Mutating a nanobody against an ArnR1-like winged helix domain

The starting design is a nanobody that sits against a largely helical face of its target, an ArnR1-like winged helix-turn-helix domain-containing protein from Euryarchaeota.

Starting nanobody: QVQLQESGGGLVQAGGSLRLSCAASGTILSDMFVGWYRQAPGKEREFVATIDWNGDTKYADSVKGRFTISRDNAKNTVYLQMNSLKPEDTAVYYCAVLDYDDDGDIYWGQGTQVTVSS

Target: MTIGKTQVVERKSKGKVLDAMLESLQDLQWHSVEEIEEKSGLPEEKLASILSFFVDFDFISRAGEKSMAKITTLGLRFLALPRE

A model of the two together, with the target as the first chain:
């Protein structure tokens, strides 16, 4: 897409499971962790670890004593990056 | 298989500096989500600093302005430069990597001890 000497930002990460999980949050609404677990198929303990890790990277916001999660604009931008 | 090895810890006087290293094998850190965490005895492990795939960094409030995370892609290594160390920084420091491409596994190193004397 970018022409000339401008670098194109790409990501090499193509994790289908994690992409699907973050895409389920792309409506920018709060979702319960139980809902995310059901839709993603990720085990509860693993999902909790992943969400906590993403909070540290500012991909996810948490609320309700960690019972709710919402994707951030930074997380959305990551999802929108070219994957080649 | 992903393996992480921290190094660079030790004993240092308050006000001193240390640089921690996290060297990886089995993965390429430049494309990954890498974080530094620490755990003091009797306390929960806490976030210290992250560097994302794009090179953007985040820091815990308690270390902002004193710690700097960086990455050397040629060496497949992430660093934590710790300046103006305080006794409250005493902890075992761990690096962690999220394997985004698979099932979202998080890999942890074995940790390196940092002790800051007053």
């Amino acid at each position: 897409m970018t022409i000339g000497k401008t670098q194109v930002v790409e990501r090499k990460s193509k994790g289908k499971v994690l992409d699907a999980m973050l895409e389920s949050l792309q409506d920018l609404q709060w979702h319960s962790v139980e809902e995310i677990e059901e839709k993603s198929g990720l085990p509860e303990e693993k999902l909790a670890s992943i969400l906590s890790f993403f909070v540290d990277f500012d991909f996810i916001s948490r609320a309700g004593e960690k019972s709710m999660a919402k994707i951030t604009t930074l997380g959305l931008r990551f999802l929108a990056l070219p994957r080649e | 298989q992903v393996q992480l090895q921290e190094s660079g810890g030790g004993l240092v006087q308050a006000g001193g500096s240390l640089r921690l290293s996290c060297a990886a094998s089995g993965t390429i850190l430049s494309d990954m989500f890498v974080g530094w965490y620490r755990q003091a005895p009797g306390k929960e492990r806490e976030f210290v600093a992250t560097i994302d795939w794009n090179g953007d960094t985040k820091y815990a409030d308690s270390v902002k302005g004193r710690f700097t995370i960086s990455r050397d892609n040629a060496k497949n290594t992430v660093y934590l430069q710790m300046n103006s160390l305080k006794p409250e920084d005493t902890a075992v420091y761990y690096c962690a990597v999220l394997d985004y491409d698979d099932d979202g596994d998080i890999y942890w190193g074995q940790g390196t001890q940092v002790t800051v004397s007053s």

Numbering is sequential along each chain, not by an antibody scheme. Binder Phe33, Tyr37 and Leu98 lie over a hydrophobic patch that includes target Phe53, Phe57, Phe59 and Phe78. In the CDR3 loop, binder Tyr100 hydrogen-bonds to target Asp19, and binder Asp105 forms a salt bridge with target Lys46. All structures and binding changes here are computed predictions, not observations. Each round mutates the incumbent, the best design so far, and is judged against it.

Round 1. Is the variant with G35I and W53M worth synthesizing for tighter binding?

Prediction: No, it is expected to bind far worse. Beforehand, binder Gly35 grazes target Phe53 and Phe57, and binder Trp53 rests against target Arg11, Phe78 and Leu81. The variant cannot be placed reliably on the target, so contacts cannot explain the loss.

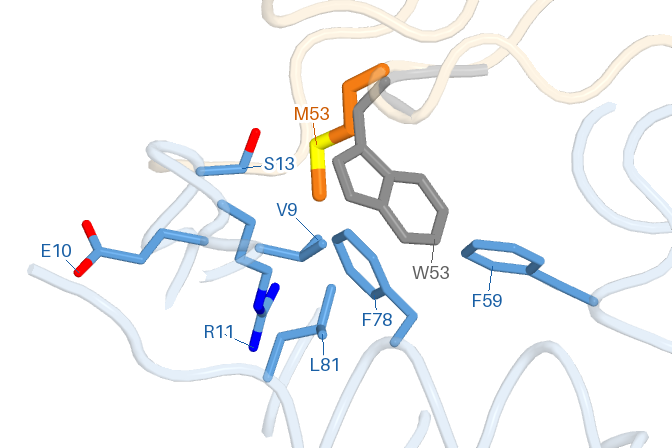
W53M, overlaid on the earlier pose near target Arg11, Phe78 and Leu81, with the old side chain gray, the new one orange and target residues blue. Throughout, dashed lines are the polar contacts of just the one model drawn; the text goes by what most predictions agree on, which may be fewer bonds.

Round 2. What verdict would you give W53L with G104L?

Prediction: Favourable; modelled binding goes up. Where glycine offered almost nothing, binder Leu104 reaches target Val17, Leu18, Leu42 and Ile50. Binder Leu53 keeps only target Phe78 from the tryptophan's partners, and binder Tyr100 loses some packing. Covering more hydrophobic surface plausibly drives the gain, though neither mutation is tested alone. Both enter the incumbent.

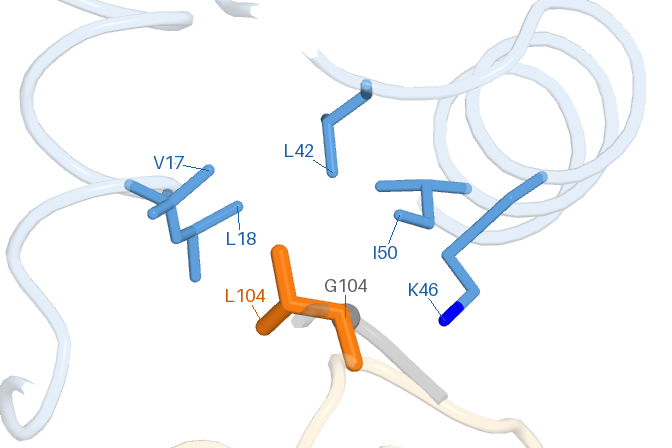
G104L among target Val17, Leu18, Leu42 and Ile50.

Round 3. Is D56F favourable or unfavourable for binding?

Prediction: Favourable. Binder Asp56 in CDR2 has no lasting partner, whereas phenylalanine lies against target Arg77. An aromatic ring can pair well with arginine's flat, charged end, which may explain the gain. D56F joins the incumbent.

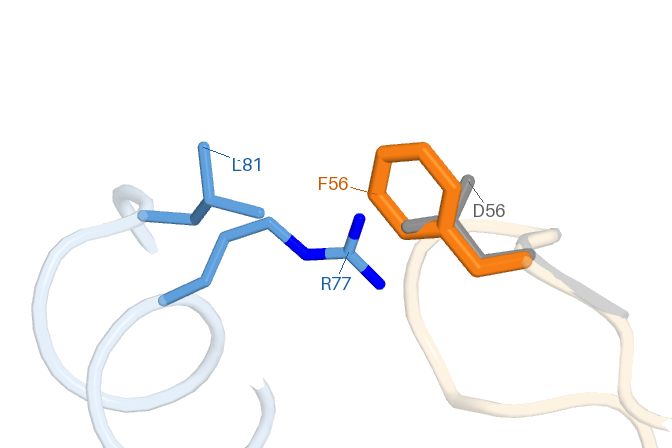
D56F beside target Arg77 and Leu81.

Round 4. Is D103P worth making if the goal is tighter binding?

Prediction: No, computed binding is weaker. At binder position 103, both aspartate and proline make a backbone hydrogen bond to target Lys46. Neighbouring CDR3 residues gain contacts, but binder Phe33 loses target Leu18 and Phe54. Proline's rigidity may reseat the loop at the expense of central packing.

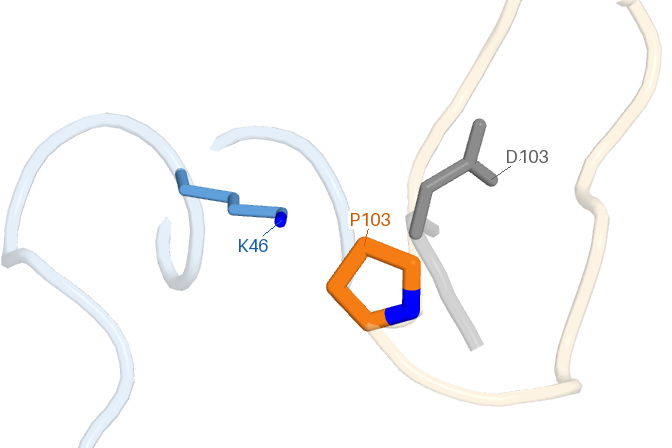
D103P beside target Lys46.

Round 5. What is the verdict on A96E with L104N?

Prediction: Unfavourable; modelled binding drops sharply. Binder Glu96 presses a charged side chain against target Phe53, which alanine only skimmed. Binder Asn104 keeps target Leu18 but loses Val17, Leu42 and Ile50. Both mutations put polar groups on oily surface, so either could be costly.

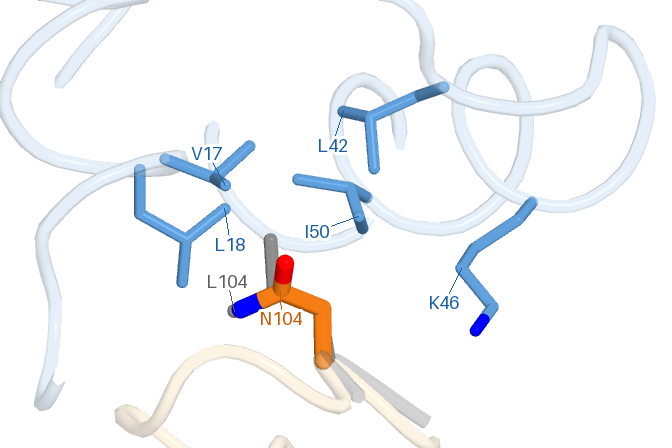
L104N among target Val17, Leu18, Leu42 and Ile50.

Round 6. Are D102N and L104F together favourable or unfavourable?

Prediction: Strongly unfavourable. Binder Asn102 gives up aspartate's faint contact with target Ser13 through Val17. Binder Phe104 retains target Val17 and Leu18 but not Leu42 or Ile50. A flat ring may fit here less well than leucine, although the mutations' effects cannot be separated.

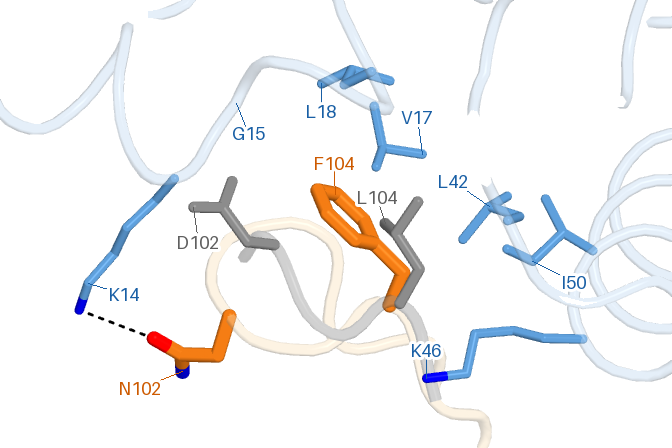
L104F and D102N near target Gly15, Val17, Leu18, Leu42 and Ile50.

Round 7. Would D31N be worth synthesizing for tighter binding?

Prediction: Probably not; computed binding looks unchanged. Binder Asp31 in CDR1 sits near the similarly charged target Glu84. Asparagine removes that charge but finds no stable partner, and some CDR3 packing on target Lys14 and Leu42 is lost. The incumbent stays.

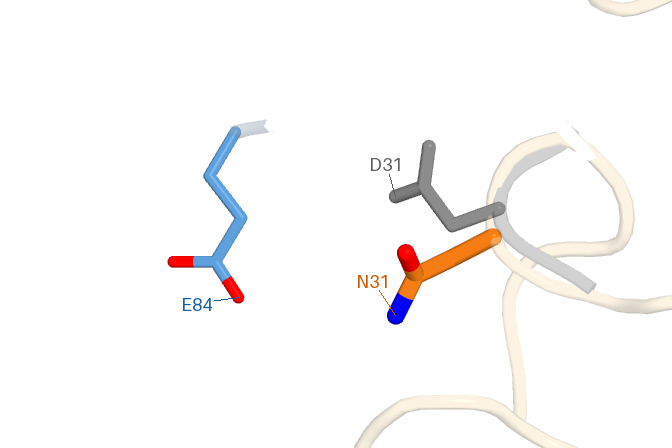
D31N near target Glu84.

Round 8. What verdict would you give F33G?

Prediction: Unfavourable; expected binding falls steeply. Binder Phe33 nestles among target Leu18, Phe54, Phe57, Phe59 and Phe78. Glycine only brushes target Phe57, and the nanobody shifts position, suggesting that the ring anchors the interface.

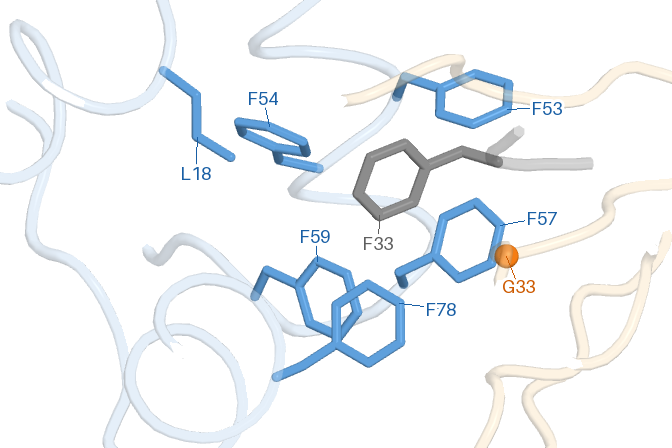
F33G amid target Leu18, Phe54, Phe57, Phe59 and Phe78.

Round 9. Is D101W favourable or unfavourable for binding?

Prediction: Neither; it looks neutral. Binder Asp101 touches target Lys14, while tryptophan reaches target Arg11, Lys12 and Arg83. Packing lost by binder Phe33, Tyr100 and Leu104 may offset the new contacts. The mutation is not kept.

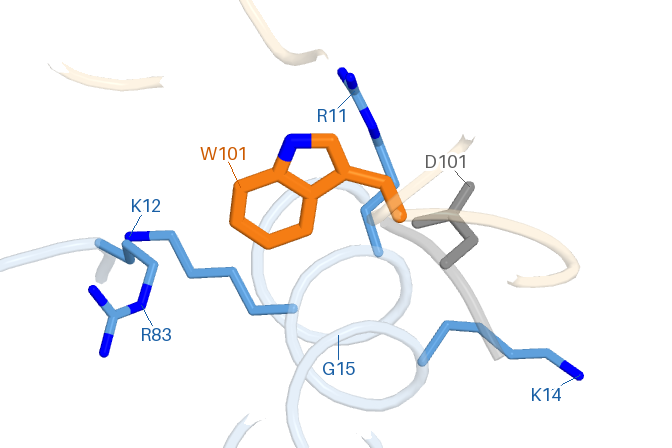
D101W near target Arg11, Lys12, Lys14 and Arg83.

Round 10. Is the variant with F56D and Y100D worth making for tighter binding?

Prediction: No, it is expected to bind much worse. F56D undoes round 3, releasing target Arg77. Binder Asp100 keeps the backbone hydrogen bond to target Gly15 and forms a salt bridge with target Arg83, but loses tyrosine's packing, including against target Leu18 and Phe78, and its hydrogen bond to target Asp19. Both mutations probably contribute.

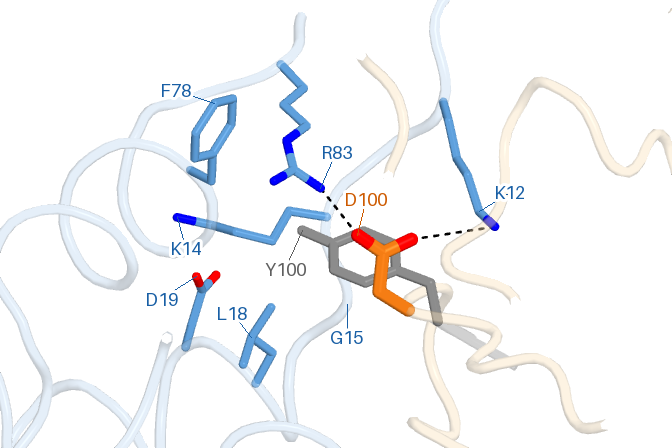
Y100D among target Gly15, Leu18, Asp19, Phe78 and Arg83.

Round 11. How would you judge L53W with D103L?

Prediction: Unfavourable; modelled binding goes far down. In the incumbent, binder Leu53 meets target Phe78 and the backbone of binder Asp103 hydrogen-bonds to target Lys46. No trustworthy bound arrangement emerges for the variant, leaving the cause unclear.

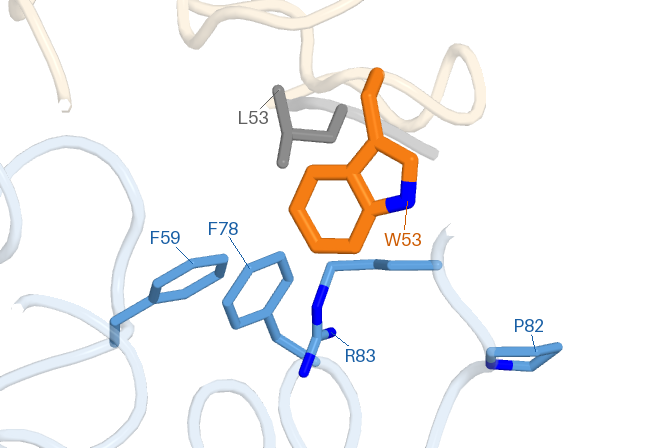
L53W, overlaid on the earlier pose near target Phe59, Phe78, Pro82 and Arg83.

Round 12. Is A96Y favourable or unfavourable?

Prediction: Strongly unfavourable. Binder Ala96 hardly reaches target Phe53, while tyrosine contacts both it and target Phe57. However, binder Leu98 and Asp52 lose their respective holds on those rings, and binder Phe33 loses target Phe54. The added bulk seems to displace existing packing.

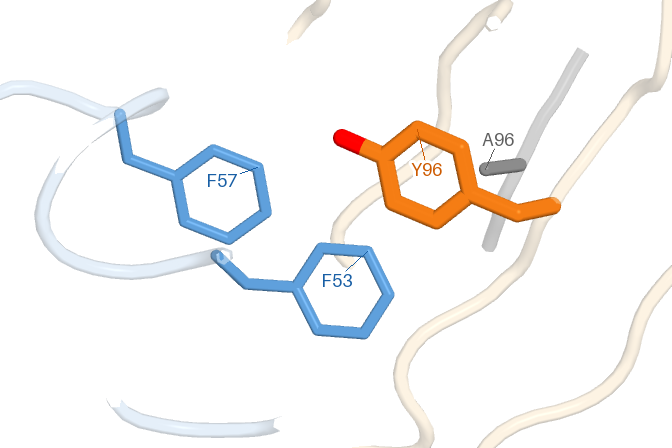
A96Y beside target Phe53 and Phe57.

Round 13. Is F33M worth synthesizing if the goal is tighter binding?

Prediction: No, computed binding is far weaker. Binder Met33 keeps most of the ring's partners but loses target Phe54, and binder Phe56 trades target Arg77 for Leu74. These modest changes only partly explain so large a drop. The target's aromatic cluster may prefer a rigid ring to a flexible chain.

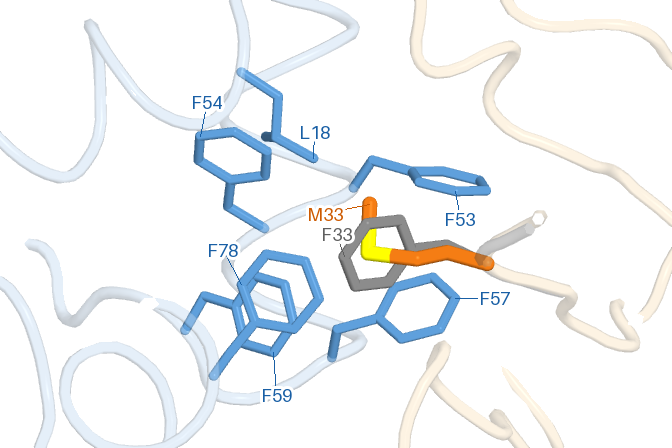
F33M among target Phe54, Phe57, Phe59 and Phe78, with the old binder overlaid on the new pose.

Round 14. What is the verdict on N54S with L104I?

Prediction: Unfavourable; expected binding drops greatly. Binder Ser54 loses asparagine's contact with target Leu81. Binder Ile104 swaps target Leu18 for Phe54 and adds a backbone hydrogen bond to target Lys46. Meanwhile, binder Phe33 loses target Leu18 and binder Phe56 loses target Arg77. Side-chain branching may matter at 104, but N54S could also be responsible.

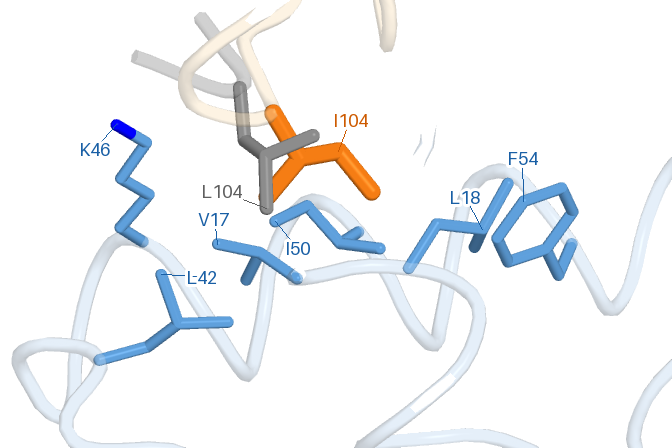
L104I among target Val17, Leu18, Lys46, Ile50 and Phe54.

Round 15. Are D31N and K58N together favourable or unfavourable?

Prediction: Favourable. Binder Lys58 leans on target Asp58, whereas asparagine hydrogen-bonds to the backbone of target Asp56 and touches target Phe57. Binder Asn31 again has no stable partner. Since D31N alone is neutral, K58N probably supplies the gain, perhaps because a short amide suits that stretch of backbone. Both mutations enter the incumbent.

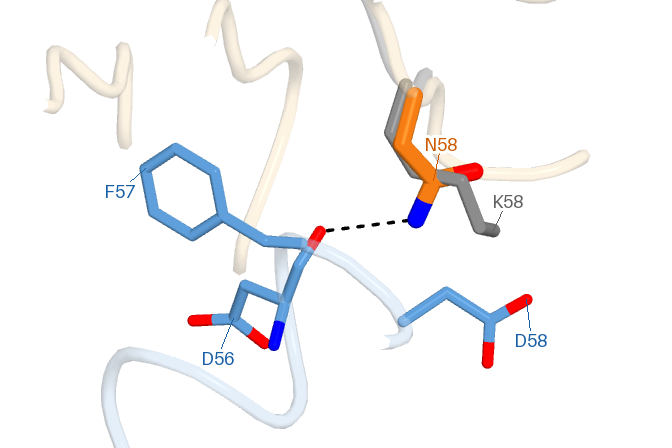
K58N beside target Asp56, Phe57 and Asp58.

Round 16. Is the variant with L29F and D52F worth making for tighter binding?

Prediction: No, it is expected to bind far worse. Binder position 29 makes no consistent contact either way. Binder Phe52 meets target Phe78 instead of aspartate's partners, Phe57 and Phe59. Binder Thr50 also loses its grip on target Asp56, and binder Asn58 loses target Phe57, suggesting that the larger side chain unsettles CDR2.

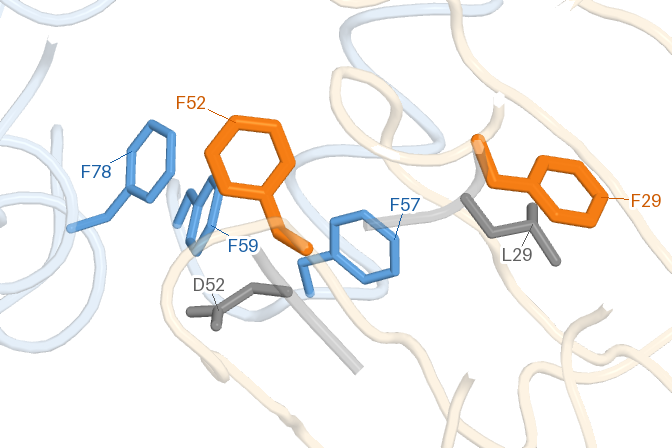
D52F and L29F, shown with target Phe57, Phe59 and Phe78.

The best design overall is the incumbent from round 15, carrying D31N, W53L, D56F, K58N and G104L. It is predicted to bind far better than the start, with a confidently modelled interface.

Final nanobody: QVQLQESGGGLVQAGGSLRLSCAASGTILSNMFVGWYRQAPGKEREFVATIDLNGFTNYADSVKGRFTISRDNAKNTVYLQMNSLKPEDTAVYYCAVLDYDDDLDIYWGQGTQVTVSS

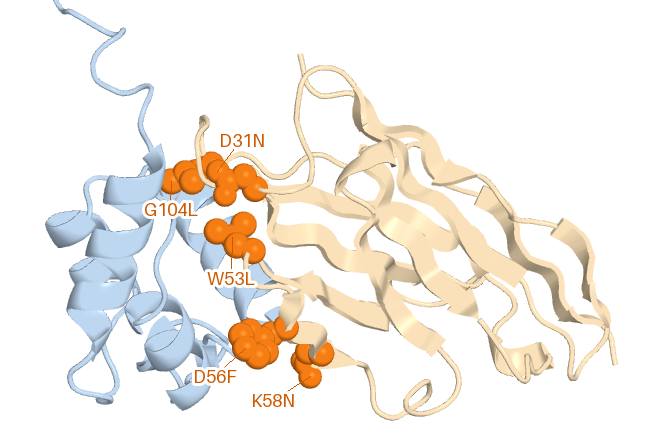
The whole final complex, with the target pale blue, the binder pale orange and side chains that differ from the start as orange spheres.

For this target, the predictions favour close-fitting hydrophobic side chains surrounded by polar contacts. At the centre, binder position 33 calls for phenylalanine against the target's aromatic cluster, with Tyr37, Leu98 and Ile106 helping to cover target Phe53. Leucine at binder 104, gained together with Leu53, covers target Leu18 and Ile50. Every replacement tried for it fares much worse, though always alongside another mutation. Binder Tyr100 combines ring packing with hydrogen bonds.

Around the rim, the predictions favour an aromatic ring at binder 56 against target Arg77 and a short amide at binder 58 for the target backbone. The best design also retains binder Asp105 opposite target Lys46. They argue against replacing binder Phe33, adding bulk at 96 or putting proline at 103, and more tentatively against a large residue at 52 or a polar one at 104. New contacts appear to be worth little when they disturb the packing at the centre.